The target is an SRPBCC domain-containing protein from Cytophagales, possibly a single domain of a longer chain. Its site combines a helical surface rich in charged side chains with an aromatic patch where strands, helices and loops meet.

Target sequence: MDNQNFKAEKISKTETILLMGSIQNVFPLFGAFEERKWAEGWNPTLIYPTTEILEEGTTFKTKAHRHDETEFLWRITKYQPETHLIQYLVSTPNRYWTITVICKPLTADKTTAQITYTFIGLNDTGNTINKQALEKMYEQNLKDWEESINFYLHHGEMKTH

Starting binder, an 87-residue minibinder: SLEAFKKLYEDFQKELPEKKKELADAIKAYGEAASSGSSSEAEVLKKKNDAEYYVRALLQAIDRYARKFKRLAKGEDPNERFFPYYQ

This is the structural model for those sequences.
């Protein structure tokens, strides 16, 4: 691929899911280490800091199950628990994206999570992967999050698939 | 098969009105318990939350089988999951 003709493409999408729990119970579940409670196959490897602390700059890796992208590098870029906001930056050699989660109470026992993905391609492969990922974001990704989190909130255990 | 997914989808849709009625009854019972300050308020709230969960789980199953139809029609694996956290 000729990088002199490459044009980075920025694409973004926001979707909202409904979670059947109080905001105090829901927001922590979007923390990198708490996601092990509901996200089957989630196994972050902490890089910094040396203990499981959620803060701006917390950095970890996950395995990615693609032959052309085998590892994701994660960094928390915003952490505002008082306003129920967390943002991750995820990077590969082909692309990077941010995932921004903002939780708001709907009722005392229901919470909405507004989730924004913003993708930037670093080469033509990255632009292509980003388009596919964004197309599947709500119907295949966030609906599965919604279902898995609500299962955990109700049963106190992880839904397995 | 497409026909098996369609039947599950239709069966879940047939079940939905009954589950919605059960939720409506549970909401009413909770409102009455909360208004009266009844000692059973916590138990009735749990029943309301359970009924609400089951309606939502049924709606999610209906949606899940609709999505499986779409993937299968595109020649994709209808059971493929895509979580960006581990994709």
């Amino acid at each position: 691929m000729d990088n002199q003709n490459f044009k980075a493409e920025k694409i973004s999408k926001t979707e909202t899911i409904l979670l059947m729990g109080s905001i105090q119970n829901v927001f922590p579940l979007f923390g990198a280490f708490e996601e092990r409670k509901w996200a089957e196959g989630w196994n972050p490897t902490l890089i910094y800091p040396t203990t499981e602390i959620l803060e701006e700059g917390t950095t970890f890796k996950t395995k990615a199950h693609r032959h052309d992208e085998t590892e994701f590098l994660w960094r928390i870029t915003k952490y505002q628990p008082e306003t129920h906001l967390i943002q991750y930056l995820v990077s590969t050699p082909n692309r990077y994206w941010t995932i921004t989660v903002i939780c708001k109470p709907l009722t005392a026992d229901k919470t909405t999570a507004q989730i924004t993905y913003t993708f930037i391609g670093l080469n033509d492969t990255g632009n292509t992967i980003n388009k596919q990922a964004l197309e599947k974001m709500y119907e295949q990704n966030l609906k599965d999050w919604e279902e898995s989190i609500n299962f955990y909130l109700h049963h106190g255990e992880m839904k397995t698939h | 098969s497409l026909e098996a997914f369609k039947k599950l989808y239709e069966d879940f849709q047939k079940e939905l009105p009954e589950k919605k009625k059960e939720l409506a009854d549970a909401i009413k019972a909770y409102g009455e318990a909360a208004s009266s300050g009844s000692s059973s308020e916590a138990e009735v709230l749990k029943k309301k939350n359970d009924a609400e969960y089951y309606v939502r789980a049924l709606l999610q199953a209906i949606d899940r089988y609709a999505r499986k139809f779409k993937r299968l029609a595109k020649g994709e694996d209808p059971n493929e999951r895509f979580f960006p956290y581990y994709q």

All structures and binding effects here are predicted by computation; none has been measured. The binder meets the site with its second helix and the loop that follows. Each step changes binder residues in the incumbent, the best design so far, and the contact partners named are always target residues.

We begin with Asp50→His and Tyr53→Leu in the helix, and computed binding goes down sharply. Both original residues rest against His154, while Tyr53 also touches Asn150 and hydrogen-bonds to His155. Leucine cannot make that bond, but the variant has no reliable modelled position, so the cause remains open.

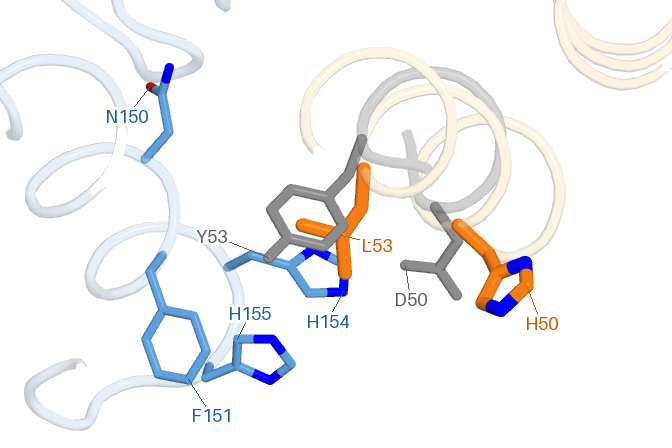
Asp50→His and Tyr53→Leu, overlaid on the earlier design's pose near Asn150, His154 and His155, with old side chains gray, new ones orange and target residues blue. In every panel, a dashed line is a polar contact in that particular model; the discussion ignores those that don't recur across predictions.

With Tyr53→Met and Arg56→Gln, the binder is predicted to bind worse. Arg56 lies against Leu18 and Met20 and forms a salt bridge with Glu146. Removing both its charge and the tyrosine hydroxyl plausibly costs polar contacts, although the new complex is too uncertain to confirm this.

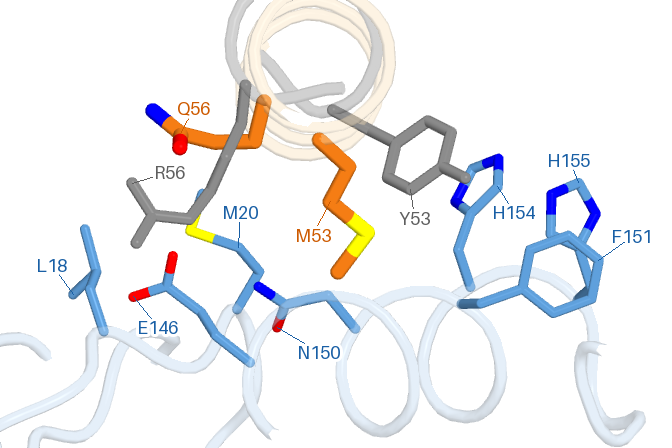
Tyr53→Met and Arg56→Gln beside Leu18, Met20, Glu146 and His155.

Next come Gln60→Leu in the helix and Tyr85→His in the loop, and computed binding goes up greatly. Gln60 touches only Glu147, whereas leucine also reaches Lys143 and Glu146. Charged side chains have hydrocarbon stems, which can suit a nonpolar neighbor. His85 keeps tyrosine's hydrogen bond to Glu35 and its packing against Trp42, Trp74 and Trp145, though it loses Ile99. Elsewhere, binder Asn49 gains a hydrogen bond to Asp109, and binder Tyr54 one to His154. The credit cannot be divided, and both changes enter the incumbent.

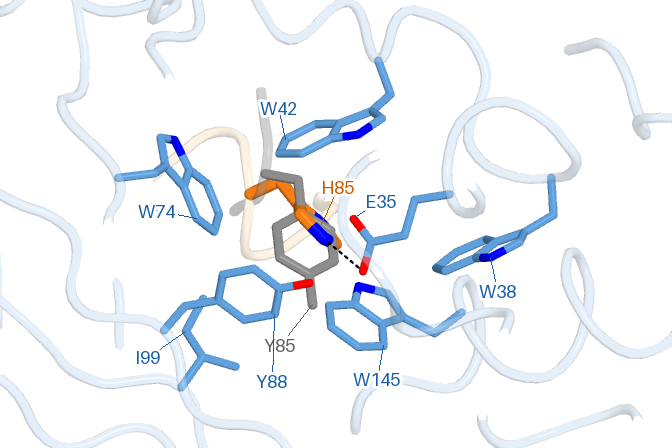
Tyr85→His among Glu35, Trp42, Trp74 and Trp145.

The pair Asp50→Tyr and Gln87→Phe is predicted to bind far worse. Asp50 sits against His154, and Gln87, at the binder's tip, hydrogen-bonds to Arg95 through its backbone. Either larger side chain might crowd its surroundings, but no trustworthy placement emerges to test that idea.

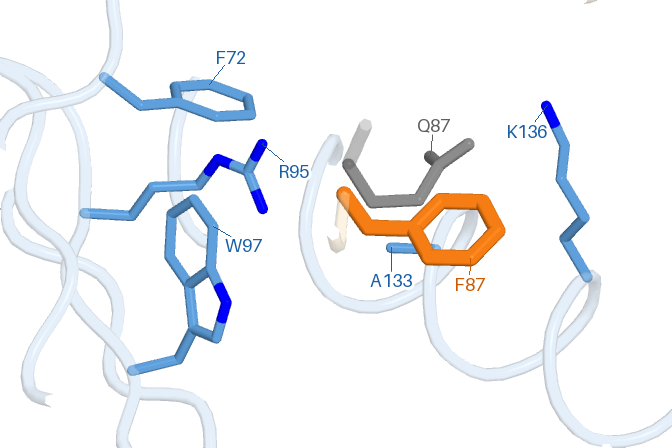
Gln87→Phe near Phe72, Arg95 and Trp97.

In the loop, Phe82→Leu with His85→Val brings computed binding down steeply. Phe82 covers Lys136, Met137 and Gln140. Valine has neither a ring to lay against the tryptophans nor a polar group for Glu35, which is a reasonable suspicion, though the variant's contacts cannot be read with confidence.

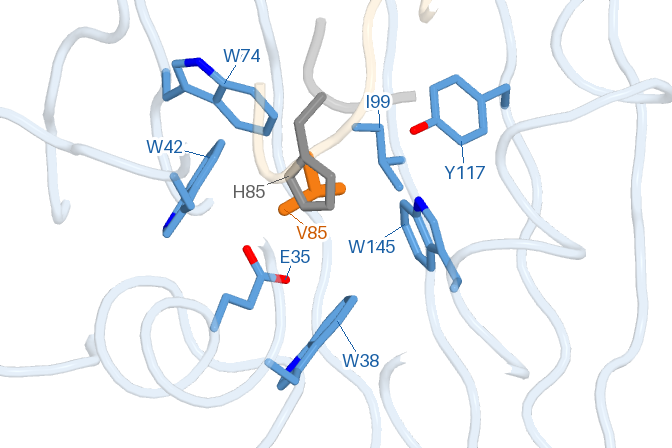
His85→Val with Glu35, Trp42, Trp74 and Trp145.

Glu76→Val and Glu80→Asp, also in the loop, give a binder predicted to bind much worse. Glu76 lies near the like-charged Glu139, and Glu80 forms a salt bridge with Lys136. The shorter aspartate may not reach that lysine, but with the complex unresolved, the old contacts hardly explain so large a loss.

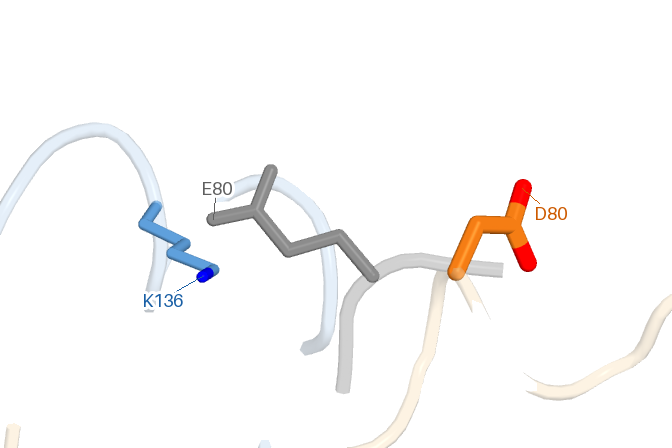
Glu80→Asp next to Lys136.

Computed binding goes far down with Asp50→Glu and Pro84→Thr. The first change lengthens the acid beside His154. The second replaces a rigid ring nestled against Tyr117, Leu142 and Trp145 with a small polar side chain. That may disturb the loop's fit, although no dependable arrangement is found.

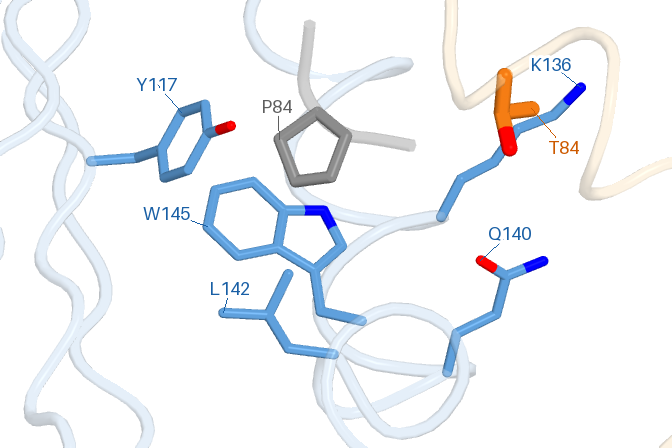
Pro84→Thr, overlaid on the earlier design's pose near Tyr117, Leu142 and Trp145.

Asp50→Asn together with Phe82→Asn leaves computed binding about level. Asn50 only grazes His154. Asn82 gives up the ring's contacts with Lys136 and Met137, but hydrogen-bonds to Gln140 and, through its backbone, to Asp144 and Trp145. Polar contacts apparently make up for lost packing as the loop resettles. The incumbent stays.

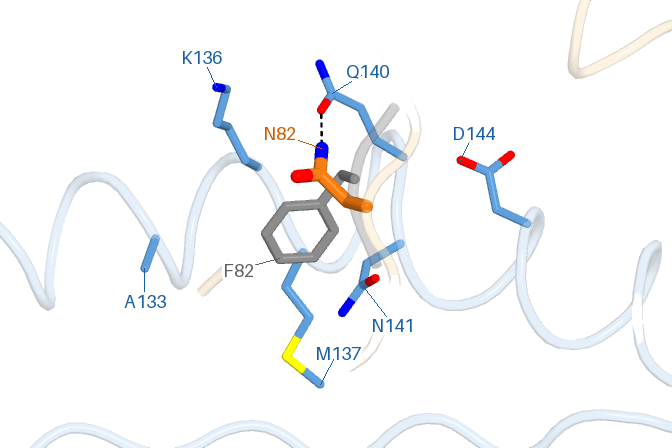
Phe82→Asn near Lys136, Met137, Gln140 and Asp144.

After Pro84→Phe and Tyr86→Phe, the design is predicted to bind about as well as the incumbent, which is retained. Phe84 leaves proline's partners for Met137. Tyr86 touches His65 and hydrogen-bonds to the backbone of Glu40 and Trp42, whereas Phe86 simply leans on Trp42. New nonpolar contacts may offset these losses, so proline is not the only workable residue at 84.

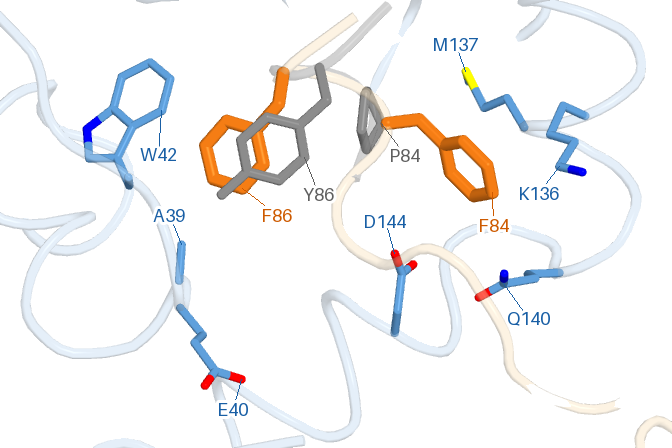
Pro84→Phe and Tyr86→Phe near Glu40, Trp42 and Met137.

The following step combines Arg67→Lys in the helix with Phe82→Leu, and computed binding goes down heavily. Arg67 touches Gln140 and pairs with Asp144; lysine keeps the charge but lacks arginine's broad hydrogen-bonding head. The variant cannot be placed reliably. Leu82 has now appeared in two steep losses, but never alone.

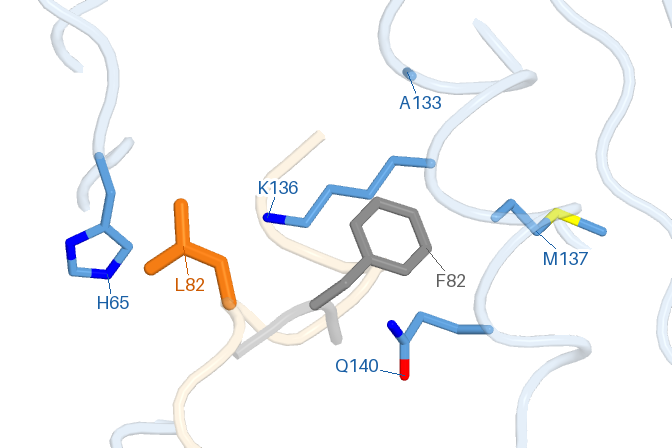
Phe82→Leu beside Lys136, Met137 and Gln140.

Leu60→Gln, a reversion, and Phe82→Trp are together predicted to bind worse. Gln60 hydrogen-bonds to Glu146 but keeps only Glu147 of leucine's packing partners. Trp82 touches Ala133 and Lys136, leaving Met137 and Gln140. The result fits a preference for leucine at 60, though the bulkier ring could also be responsible.

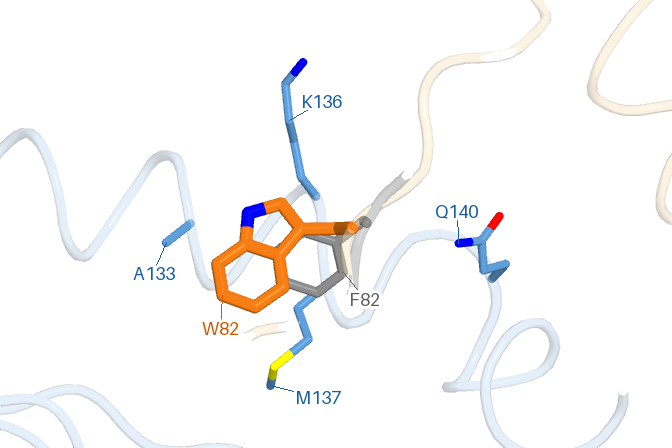
Phe82→Trp with Ala133, Lys136, Met137 and Gln140.

With Arg56→Trp in the helix and Arg81→Ala in the loop, computed binding goes down. Trp56 spreads over Met20, Glu146, Glu147 and Asn150, but cannot form arginine's salt bridge with Glu146. Ala81 still touches His161 while losing the salt bridge and hydrogen bond to Glu40. Broader packing does not seem to repay the lost charge pairing.

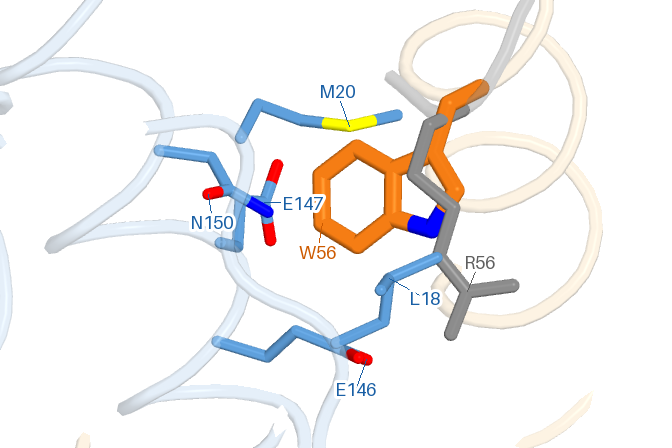
Arg56→Trp among Leu18, Met20, Glu146, Glu147 and Asn150.

Now take Asp50→Asn and Tyr53→Phe, a pair predicted to bind worse. Asn50 adds a hydrogen bond to His154. Phe53 keeps the ring's contacts with Asn150, Phe151 and His154, but loses the bond to His155. Since Asn50 was tolerated earlier, albeit with another partner, the missing hydroxyl is the likelier cause.

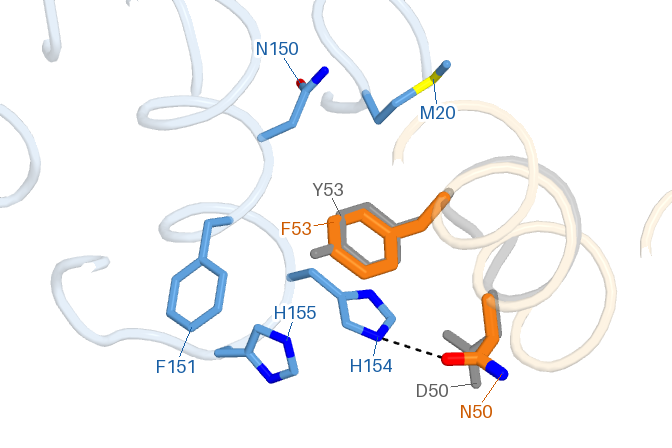
Asp50→Asn and Tyr53→Phe beside Asn150, Phe151, His154 and His155.

Leu45→Asn in the helix and Phe83→Leu in the loop send computed binding up. Leu45 scarcely reaches Asp109, whereas asparagine's amide hydrogen-bonds to it. Phe83 lies against Asp144 and Trp145, while Leu83 merely brushes Glu40 and Gly41. The new bond is an appealing explanation, but the smaller residue may also let the loop settle differently. Both changes are carried forward.

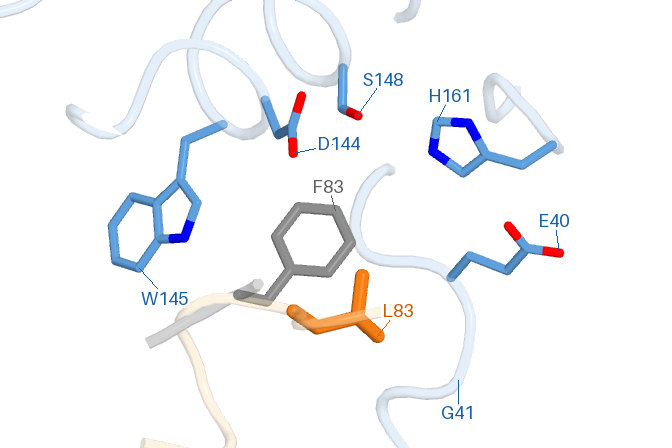
Phe83→Leu near Glu40, Gly41, Asp144 and Trp145.

Changing Tyr53→Leu and Tyr54→Gln yields a design predicted to bind far worse. Leu53 touches Met20, Asn150 and His154, but loses Phe151 and the bond to His155. Gln54 makes only glancing contact with His154, where tyrosine both packs and hydrogen-bonds. These histidines seem to favor partners that offer a ring and a hydroxyl together.

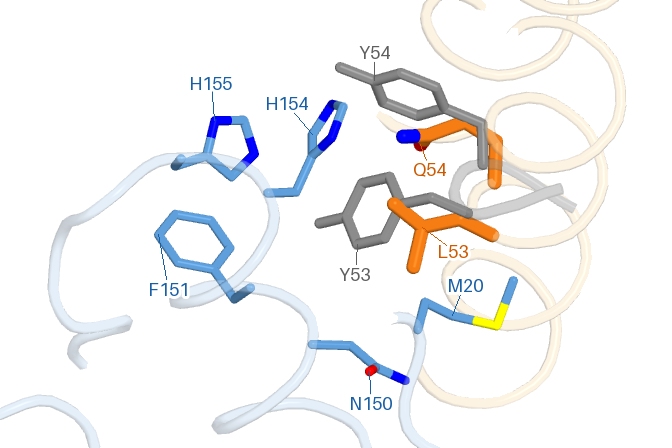
Tyr53→Leu and Tyr54→Gln near Asn150, Phe151, His154 and His155.

The best design overall therefore carries Leu45→Asn, Gln60→Leu, Phe83→Leu and Tyr85→His. It is predicted to bind far better than the starting binder, with a confidently modelled interface.

Final binder: SLEAFKKLYEDFQKELPEKKKELADAIKAYGEAASSGSSSEAEVNKKKNDAEYYVRALLLAIDRYARKFKRLAKGEDPNERFLPHYQ

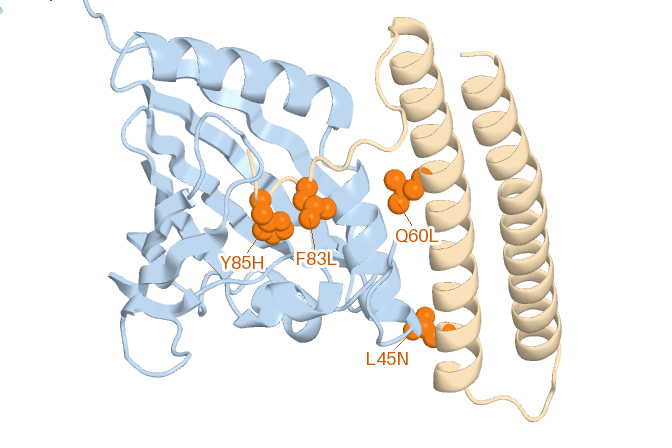
The final complex, with the target pale blue, the binder pale orange and side chains that differ from the start as orange spheres.

What does this target want? Because every step pairs changes, the preferences are inferences. Along the binder's helix, the predictions favor tyrosines at 53 and 54 against His154 and His155, leucine at 60 across the stems of Lys143, Glu146 and Glu147, and asparagines at 45 and 49 for Asp109. They also favor keeping arginines at 56, 64 and 67 opposite Glu146, Glu147 and Asp144.

In the binder's loop, the predictions favor a hydrogen-bonding ring at 85, with histidine reaching Glu35 among the tryptophans, and Arg81 paired with Glu40. Leucine is accommodated at 83, while 82 accepts phenylalanine or asparagine and 84 proline or phenylalanine, at least in the combinations tried. The changes to avoid are those that accompany predicted losses: replacing Tyr53, removing or shortening the side chains that form salt bridges, placing histidine, tyrosine or glutamate at 50, and using leucine or tryptophan at 82, threonine at 84 or valine at 85.